# Shaping a minibinder for a cyanobacterial DUF29 protein

The target is a DUF29 domain-containing protein from Cyanophyceae.

Target sequence: MSQIPIKETYSLYETDYPLWLEKQAIALKNRDINALDWDNLLGEIESLGNEQIHAVNNLLKQIIIHRLKLDYSSEIYSRHHWKCEINSFIDTLEDKLTNSIRNKIDLEKPYSRARRTVLENYNLDLPKECPYALDELMTYLDTKIDRN

Starting binder: SEEGLTPAERARLAALRARADRLELRWRQLLKRLIEQIAAGPAGASEEQAESTIDQIVDTARQILRTFAQRRAVRQ

Folding the sequences together gives this model.
């Protein structure tokens, strides 16, 4: 049986992006949920994925750098500062880490970068594979100063 | 086409395209923020935060549209 192709109608998104964008802005301003093009709006959000993964990996790298210095170095006087910085990075990471991104994280990538960074300044014996779980890296540290 | 454009006109188009790219990135980020605010509900995001995000989305979209008009004007 010969197939007669059913041509897809091109959406406004594909044929006139400025007009499509204008219509989405108007719909949002008016809170007109039924006028929003949800399929293409969700596609726009997915196009962010690679940039958001890079941002999350960079934050994880920073947390791991500080954790490696806390857990494997003998330095004492910077420990409070490192804990405070970790907690600040966790705050930022919580704003960016969605369930979708969480499922895409490979901790070995930011770990490898962090390990290399720490070894540039410290003569330490660091694990070749990441010794931390993601939930562990996301746990706030106690920053109270020990007076006794 | 860029044929027949002066070096100044090509530089202007490149600058407008770079600005449009940054604005489109910002617009997508704001849209994602709005959806996250809606999903978090009243306990996670205030109505004022969502309204501010919508205003920023609309303003960013208008700036993107302005860059299309400006690029079109350079080519004429």
């Amino acid at each position: 049986m010969s197939q007669i192709p059913i041509k897809e109608t091109y959406s406004l998104y594909e044929t006139d992006y400025p007009l499509w964008l204008e219509k989405q802005a108007i719909a949002l301003k008016n809170r007109d949920i039924n006028a929003l093009d949800w399929d293409n709006l969700l596609g726009e959000i997915e196009s962010l994925g690679n940039e958001q993964i890079h941002a999350v990996n960079n934050l994880l790298k920073q947390i791991i750098i500080h954790r490696l210095k806390l857990d494997y170095s003998s330095e004492i006087y910077s420990r409070h500062h490192w804990k405070c910085e970790i907690n600040s990075f966790i705050d930022t990471l919580e704003d960016k880490l969605t369930n979708s991104i969480r499922n895409k994280i490979d901790l070995e990538k930011p770990y490898s970068r962090a390990r290399r960074t720490v070894l540039e300044n410290y003569n330490l014996d660091l694990p070749k594979e990441c010794p931390y779980a993601l939930d562990e890296l996301m746990t706030y540290l106690d920053t109270k100063i020990d007076r006794n | 086409s860029e044929e027949g454009l002066t070096p100044a006109e090509r530089a202007r188009l490149a600058a407008l395209r770079a600005r449009a790219d940054r604005l489109e990135l910002r617009w997508r980020q704001l849209l994602k923020r709005l959806i996250e605010q809606i999903a978090a509900g009243p306990a996670g995001a205030s109505e004022e935060q969502a309204e501010s995000t919508i205003d920023q989305i609309v303003d960013t979209a208008r700036q993107i549209l302005r860059t299309f008009a400006q690029r079109r004007a350079v080519r004429q």

All structures and binding outcomes described here come from computation, not from measurement.

## Contacts along both binder helices

The first design mutates the starting binder with K32M and V58S, and predicted affinity falls sharply. K32, on helix 1, lies against the target's I45 and L48, while V58, on helix 2, meets its K29. The variant cannot be placed reliably on the target. Losing lysine's charge or valine's nonpolar surface could each be responsible. The starting design remains the parent, the best so far and the base for the next design.

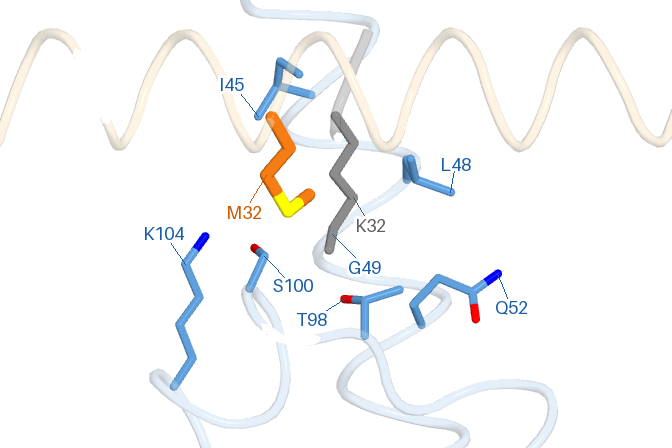
K32M near target I45 and L48, with the old side chain gray, the new one orange and target residues blue. These views use one predicted model apiece and draw its polar contacts as dashes; only those that persist from model to model count as bonds in the text.

Pairing I35F with L65V is predicted to improve binding. On helix 1, isoleucine reaches only the target's W38, whereas phenylalanine spans W38 and I45, a nonpolar patch that plausibly suits a broad ring. On helix 2, the shorter V65 keeps target P18 and E22 but gives up L21, and binder V58 gains target A25. Neither mutation can take sole credit, and both pass into the new parent.

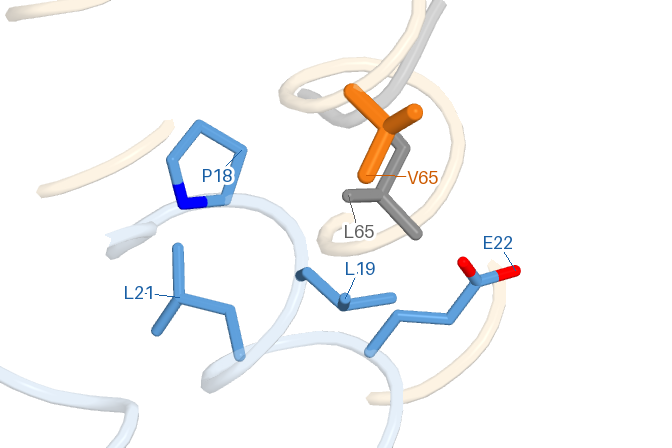
L65V beside target P18, L21 and E22.

With R28E and F68S, the design is a far poorer predicted binder. In the parent, R28 forms a salt bridge with the target's E44, hydrogen-bonds to its Y17 and leans on its L48, while F68 covers target P18. No dependable binding arrangement emerges for the variant. Glutamate would face a like charge and serine would leave the proline exposed, so either could hurt.

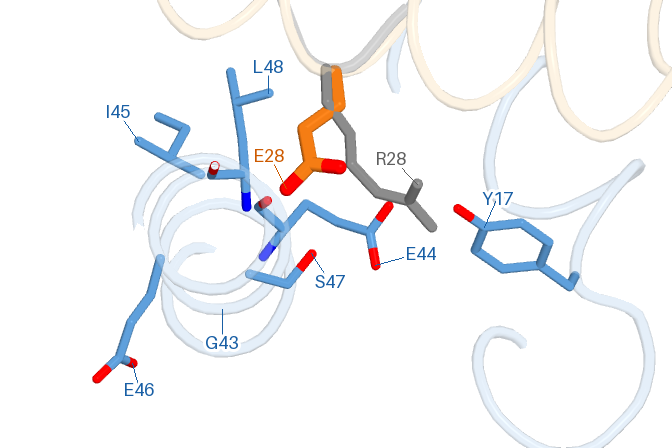
R28E laid onto the parent's pose, near target Y17, E44 and L48.

The modelled interface deteriorates severely with W27I and F35I. The parent's W27 nestles against target W20, L21 and E44, and F35 against W38 and I45. With both rings gone, the binder's position becomes uncertain. Because the starting design forms an interface with I35, the missing tryptophan is the likelier cause, though it is not tested alone.

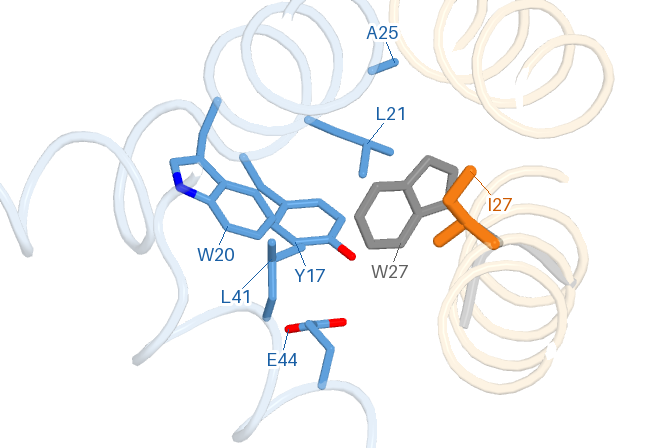
W27I among target W20, L21, L41 and E44.

## Charged positions and their neighbors

R28N alone is predicted to diminish binding greatly. Asparagine still touches the target's E44 and L48 and hydrogen-bonds to E44, but the salt bridge and the bond to target Y17 disappear, and the binder shifts. A short, neutral amide seems a poor substitute for arginine's reach and charge.

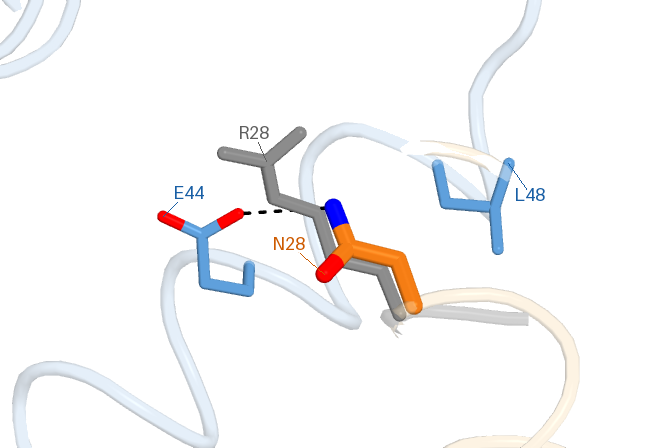
R28N beside target E44 and L48, with the parent laid onto the new pose.

Combining L34G and E51Q leaves predicted affinity about where it is. Glycine gives up leucine's contact with target L28, and Q51 swaps a salt bridge to target R31 for a hydrogen bond. Binder V65 also regains target L21. Neither lost interaction appears essential, although the changes could offset one another. The parent stays as it is.

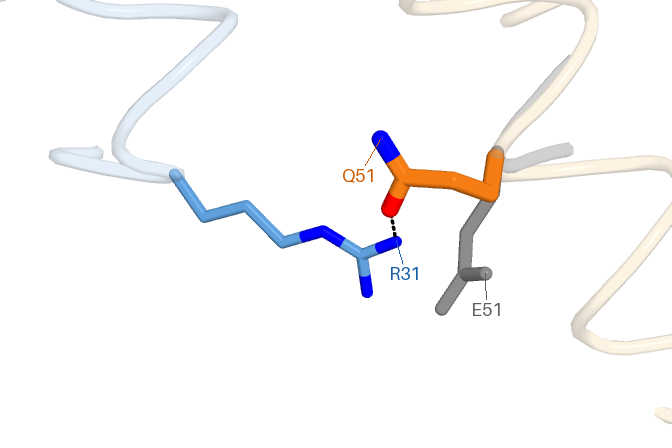
E51Q beside target R31, with the parent laid onto the new pose.

E24F with L34I makes predicted affinity fall steeply. Phenylalanine rests on the target's Y17, as glutamate does, while I34 loses steady contact with target L28 and binder F35 picks up target L41. These modest changes do not explain so large a drop.

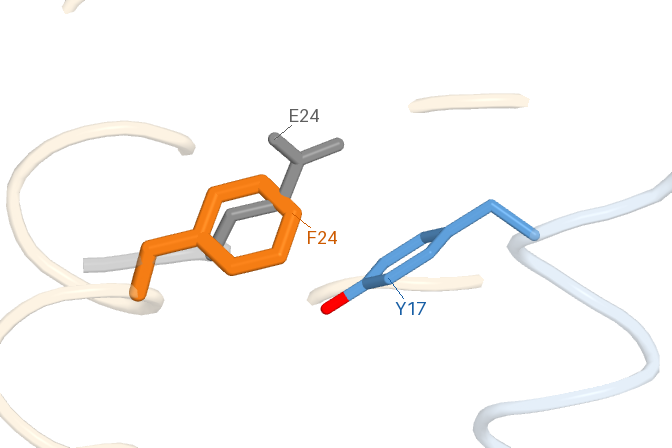
E24F next to target Y17.

E24L and I57F together give a poorer predicted binder. Their partners are unchanged: target Y17 for position 24, and target A25 and L28 for position 57. Both designs that make E24 hydrophobic lose ground, which hints that glutamate is useful there. Each carries a second mutation, however, and here the larger F57 might simply fit less well.

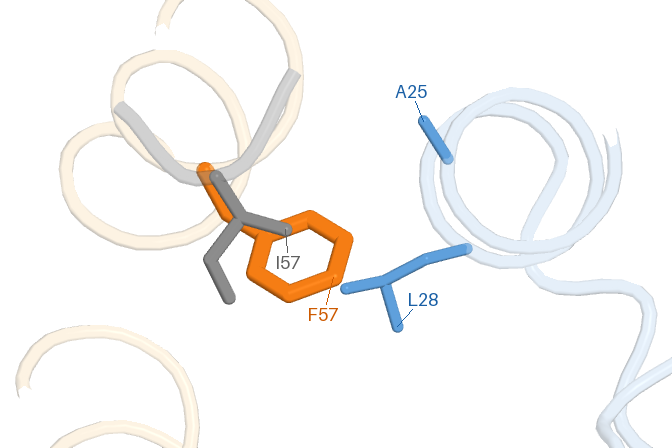
I57F against target A25 and L28.

The pair K32Y and R62N is predicted to impair binding. Tyrosine keeps lysine's contact with target I45 but not L48, and asparagine abandons the salt bridge from R62 to target E22. Binder E36 gains a hydrogen bond to target S100, apparently too little compensation. Either mutation could account for the decline.

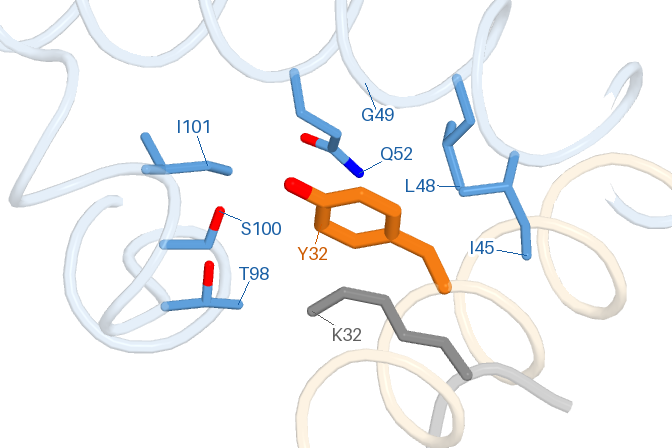
K32Y near target I45, L48 and S100.

## The middle of each helix

L31V makes no appreciable difference to predicted binding. The parent's L31 sits against the target's L41 and I45, and valine reaches only I45. Elsewhere, binder W27 gains target Q24 and binder I64 gains target P18, while binder I54 leaves target L28. The interface seems able to adjust around this smaller nonpolar residue, but the parent keeps leucine.

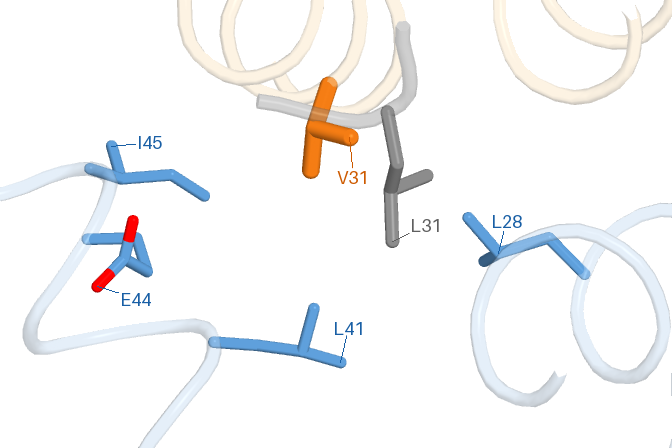
L31V beside target L41 and I45.

With L31S at the same position, predicted affinity falls dramatically. The variant has no convincing placement on the target. Serine is both small and polar, so it probably leaves the target's L41 and I45 poorly covered while burying a hydroxyl among side chains that cannot hydrogen-bond to it.

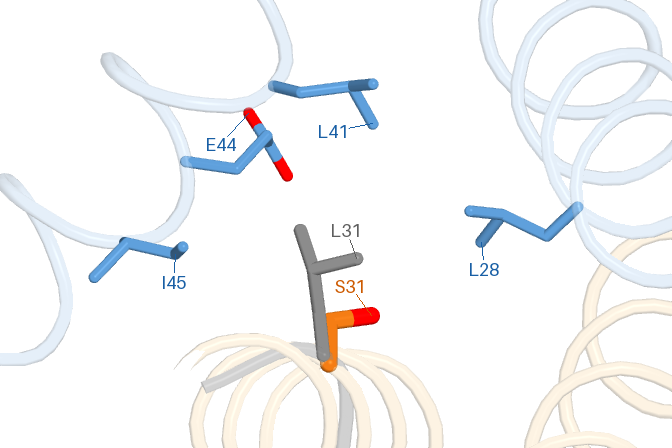
L31S laid onto the parent's pose, near target L41 and I45.

On helix 2, A61S is predicted to boost binding. Alanine sits against the target's L21 and E22, whereas serine only grazes its L21 and A25. The binder shifts, and its V65 regains target L21. Serine's own contacts do not explain the gain, which may come from the new seating. S61 joins F35 and V65 in the parent.

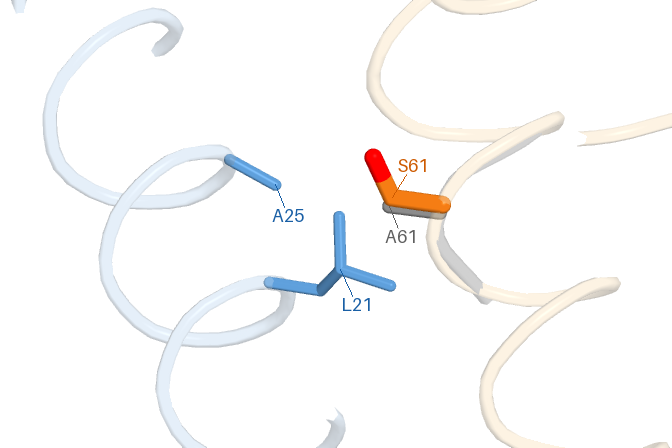
A61S near target L21 and A25, with the previous parent laid onto the new pose.

## Facing the target's E44 and L48

R28L makes the modelled interface deteriorate badly. In the current parent, R28 forms a salt bridge with target E44 and a hydrogen bond with target S47, despite lying near the target's positive R113. Leucine still touches E44 and L48 but can make neither polar interaction. The loss seems to spread along helix 1, as binder W27, K32 and F35 part from target E44, L48 and L42, respectively.

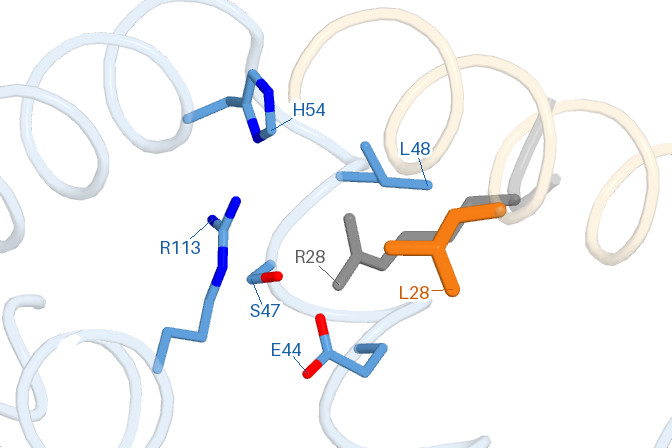
R28L among target E44, S47, L48 and R113.

Next door, Q29R leaves predicted affinity essentially level. Glutamine and arginine both lie against the target's L48, presumably through their nonpolar stems, and the added charge finds no partner. The mutation is not carried forward.

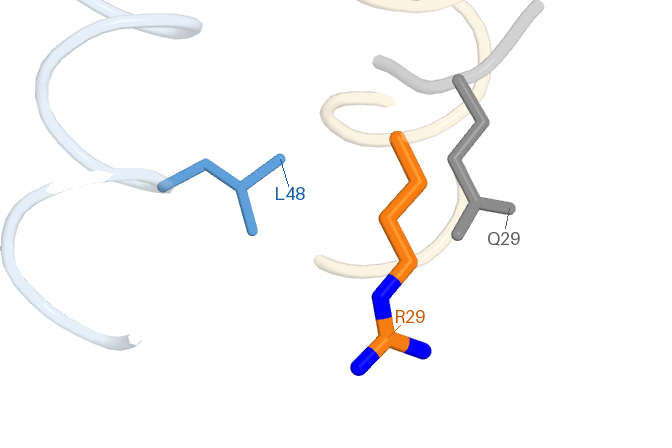
Q29R beside target L48.

R28K yields a poorer predicted binder. Lysine retains the contacts with target E44 and L48 and the hydrogen bond to S47, but not the salt bridge. Binder L34 gains target L28, while on helix 2, V65 loses target L21 and E22 and F68 loses target Y17. Positive charge alone seems insufficient: arginine's flat, forked tip is probably better shaped to engage the glutamate.

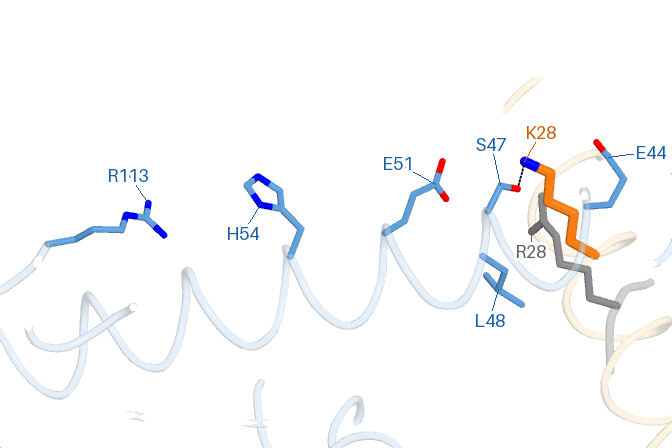
R28K among target E44, S47, L48 and R113.

## Around the target's L41, L28 and P18

Predicted affinity falls with L31I. Isoleucine touches the same target residues as leucine, L41 and I45, but the binder moves, its L34 gaining target L28 and its V65 losing target L21. Branching near the backbone is an incomplete explanation, since valine shares it and is tolerated in the earlier parent. The exact shape of the side chain may be what matters.

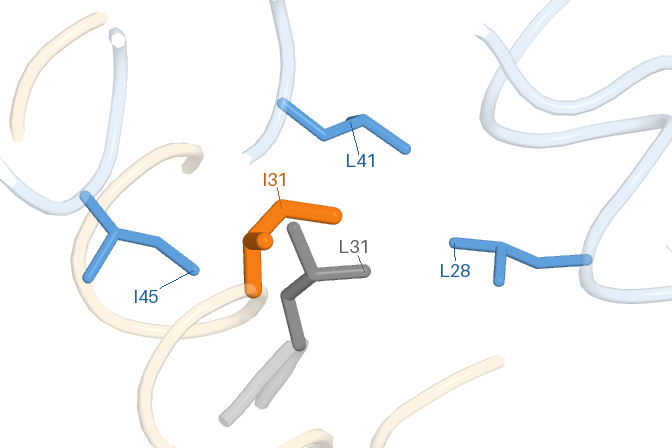
L31I near target L28, L41 and I45.

L34Q is predicted to diminish binding. Leucine only brushes the target's L28 in this parent, and glutamine has no lasting partner. Binder F35 and V65 also lose target L42 and L21, respectively. Since glycine here is tolerated alongside E51Q, the cost probably arises indirectly, more than from losing the light contact with L28.

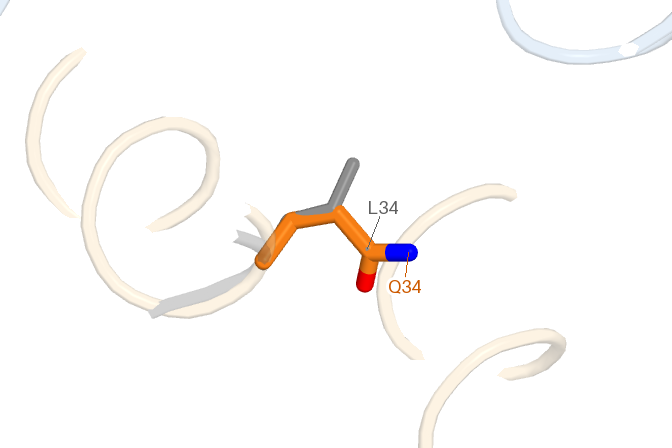
L34Q with the parent laid onto the new pose and no target residue close enough to draw.

With F68Y, predicted affinity rises. Phenylalanine touches the target's Y17 and P18, while tyrosine keeps only P18 as the binder settles differently. On helix 1, R28 regains its hydrogen bond to target Y17, W27 meets target Q24, and L34 rests on target L28. In exchange, binder W27, F35 and V65 lose target E44, L42 and L21, respectively. The new hydroxyl has no evident bonding partner on the target, so the benefit may lie in this rearrangement. The mutation is kept.

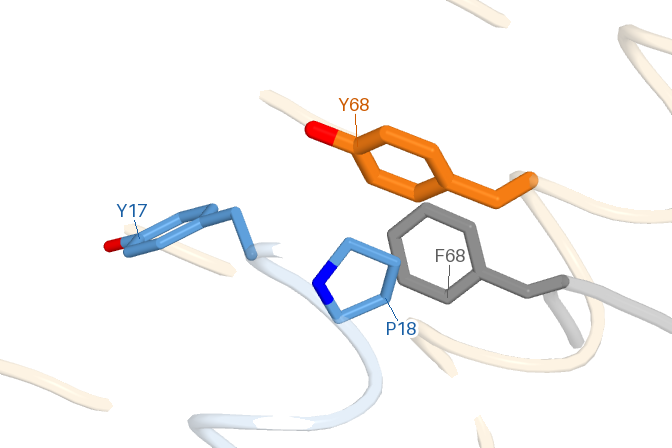
F68Y beside target Y17 and P18.

## The interface as a whole

The best design of the series carries I35F, A61S, L65V and F68Y. It is a far better predicted binder than the start, and its interface is modelled with confidence.

Final binder: SEEGLTPAERARLAALRARADRLELRWRQLLKRLFEQIAAGPAGASEEQAESTIDQIVDTSRQIVRTYAQRRAVRQ

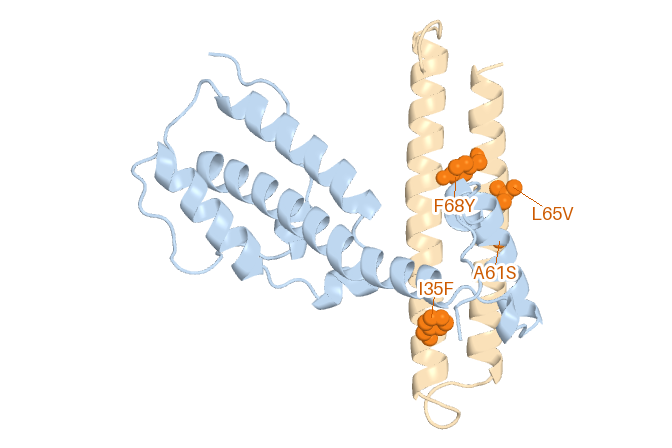
The final complex, with the target pale blue, the binder pale orange and side chains that differ from the start as orange spheres.

On helix 1, the predictions favor a nonpolar stripe with an arginine beside it. Binder W27 covers the target's W20, L21 and L41, binder L31 meets its L41 and I45, and binder F35 spans its W38 and I45. Support for the two rings comes from paired mutations, while single mutations point to leucine or valine at 31. The clearest preference is for arginine at 28, which pairs with target E44 and outperforms asparagine, leucine and even lysine.

On helix 2, the predictions favor a small serine at 61 and tyrosine at 68 over target P18. Aliphatic side chains at 57, 58, 64 and 65 line the target helix running from P18 to L28. Acidic residues complete the final model, with binder E47 and E51 pairing with target R31 and binder D55 with target K29, although the charge at 51 appears dispensable.

The predictions argue against replacing the binder's R28, placing serine or isoleucine at 31, or placing glutamine at 34. More tentatively, because the mutations come in pairs, they disfavor removing the rings at 27 and 68, making 24 hydrophobic, enlarging I57, or giving up K32, V58 or R62.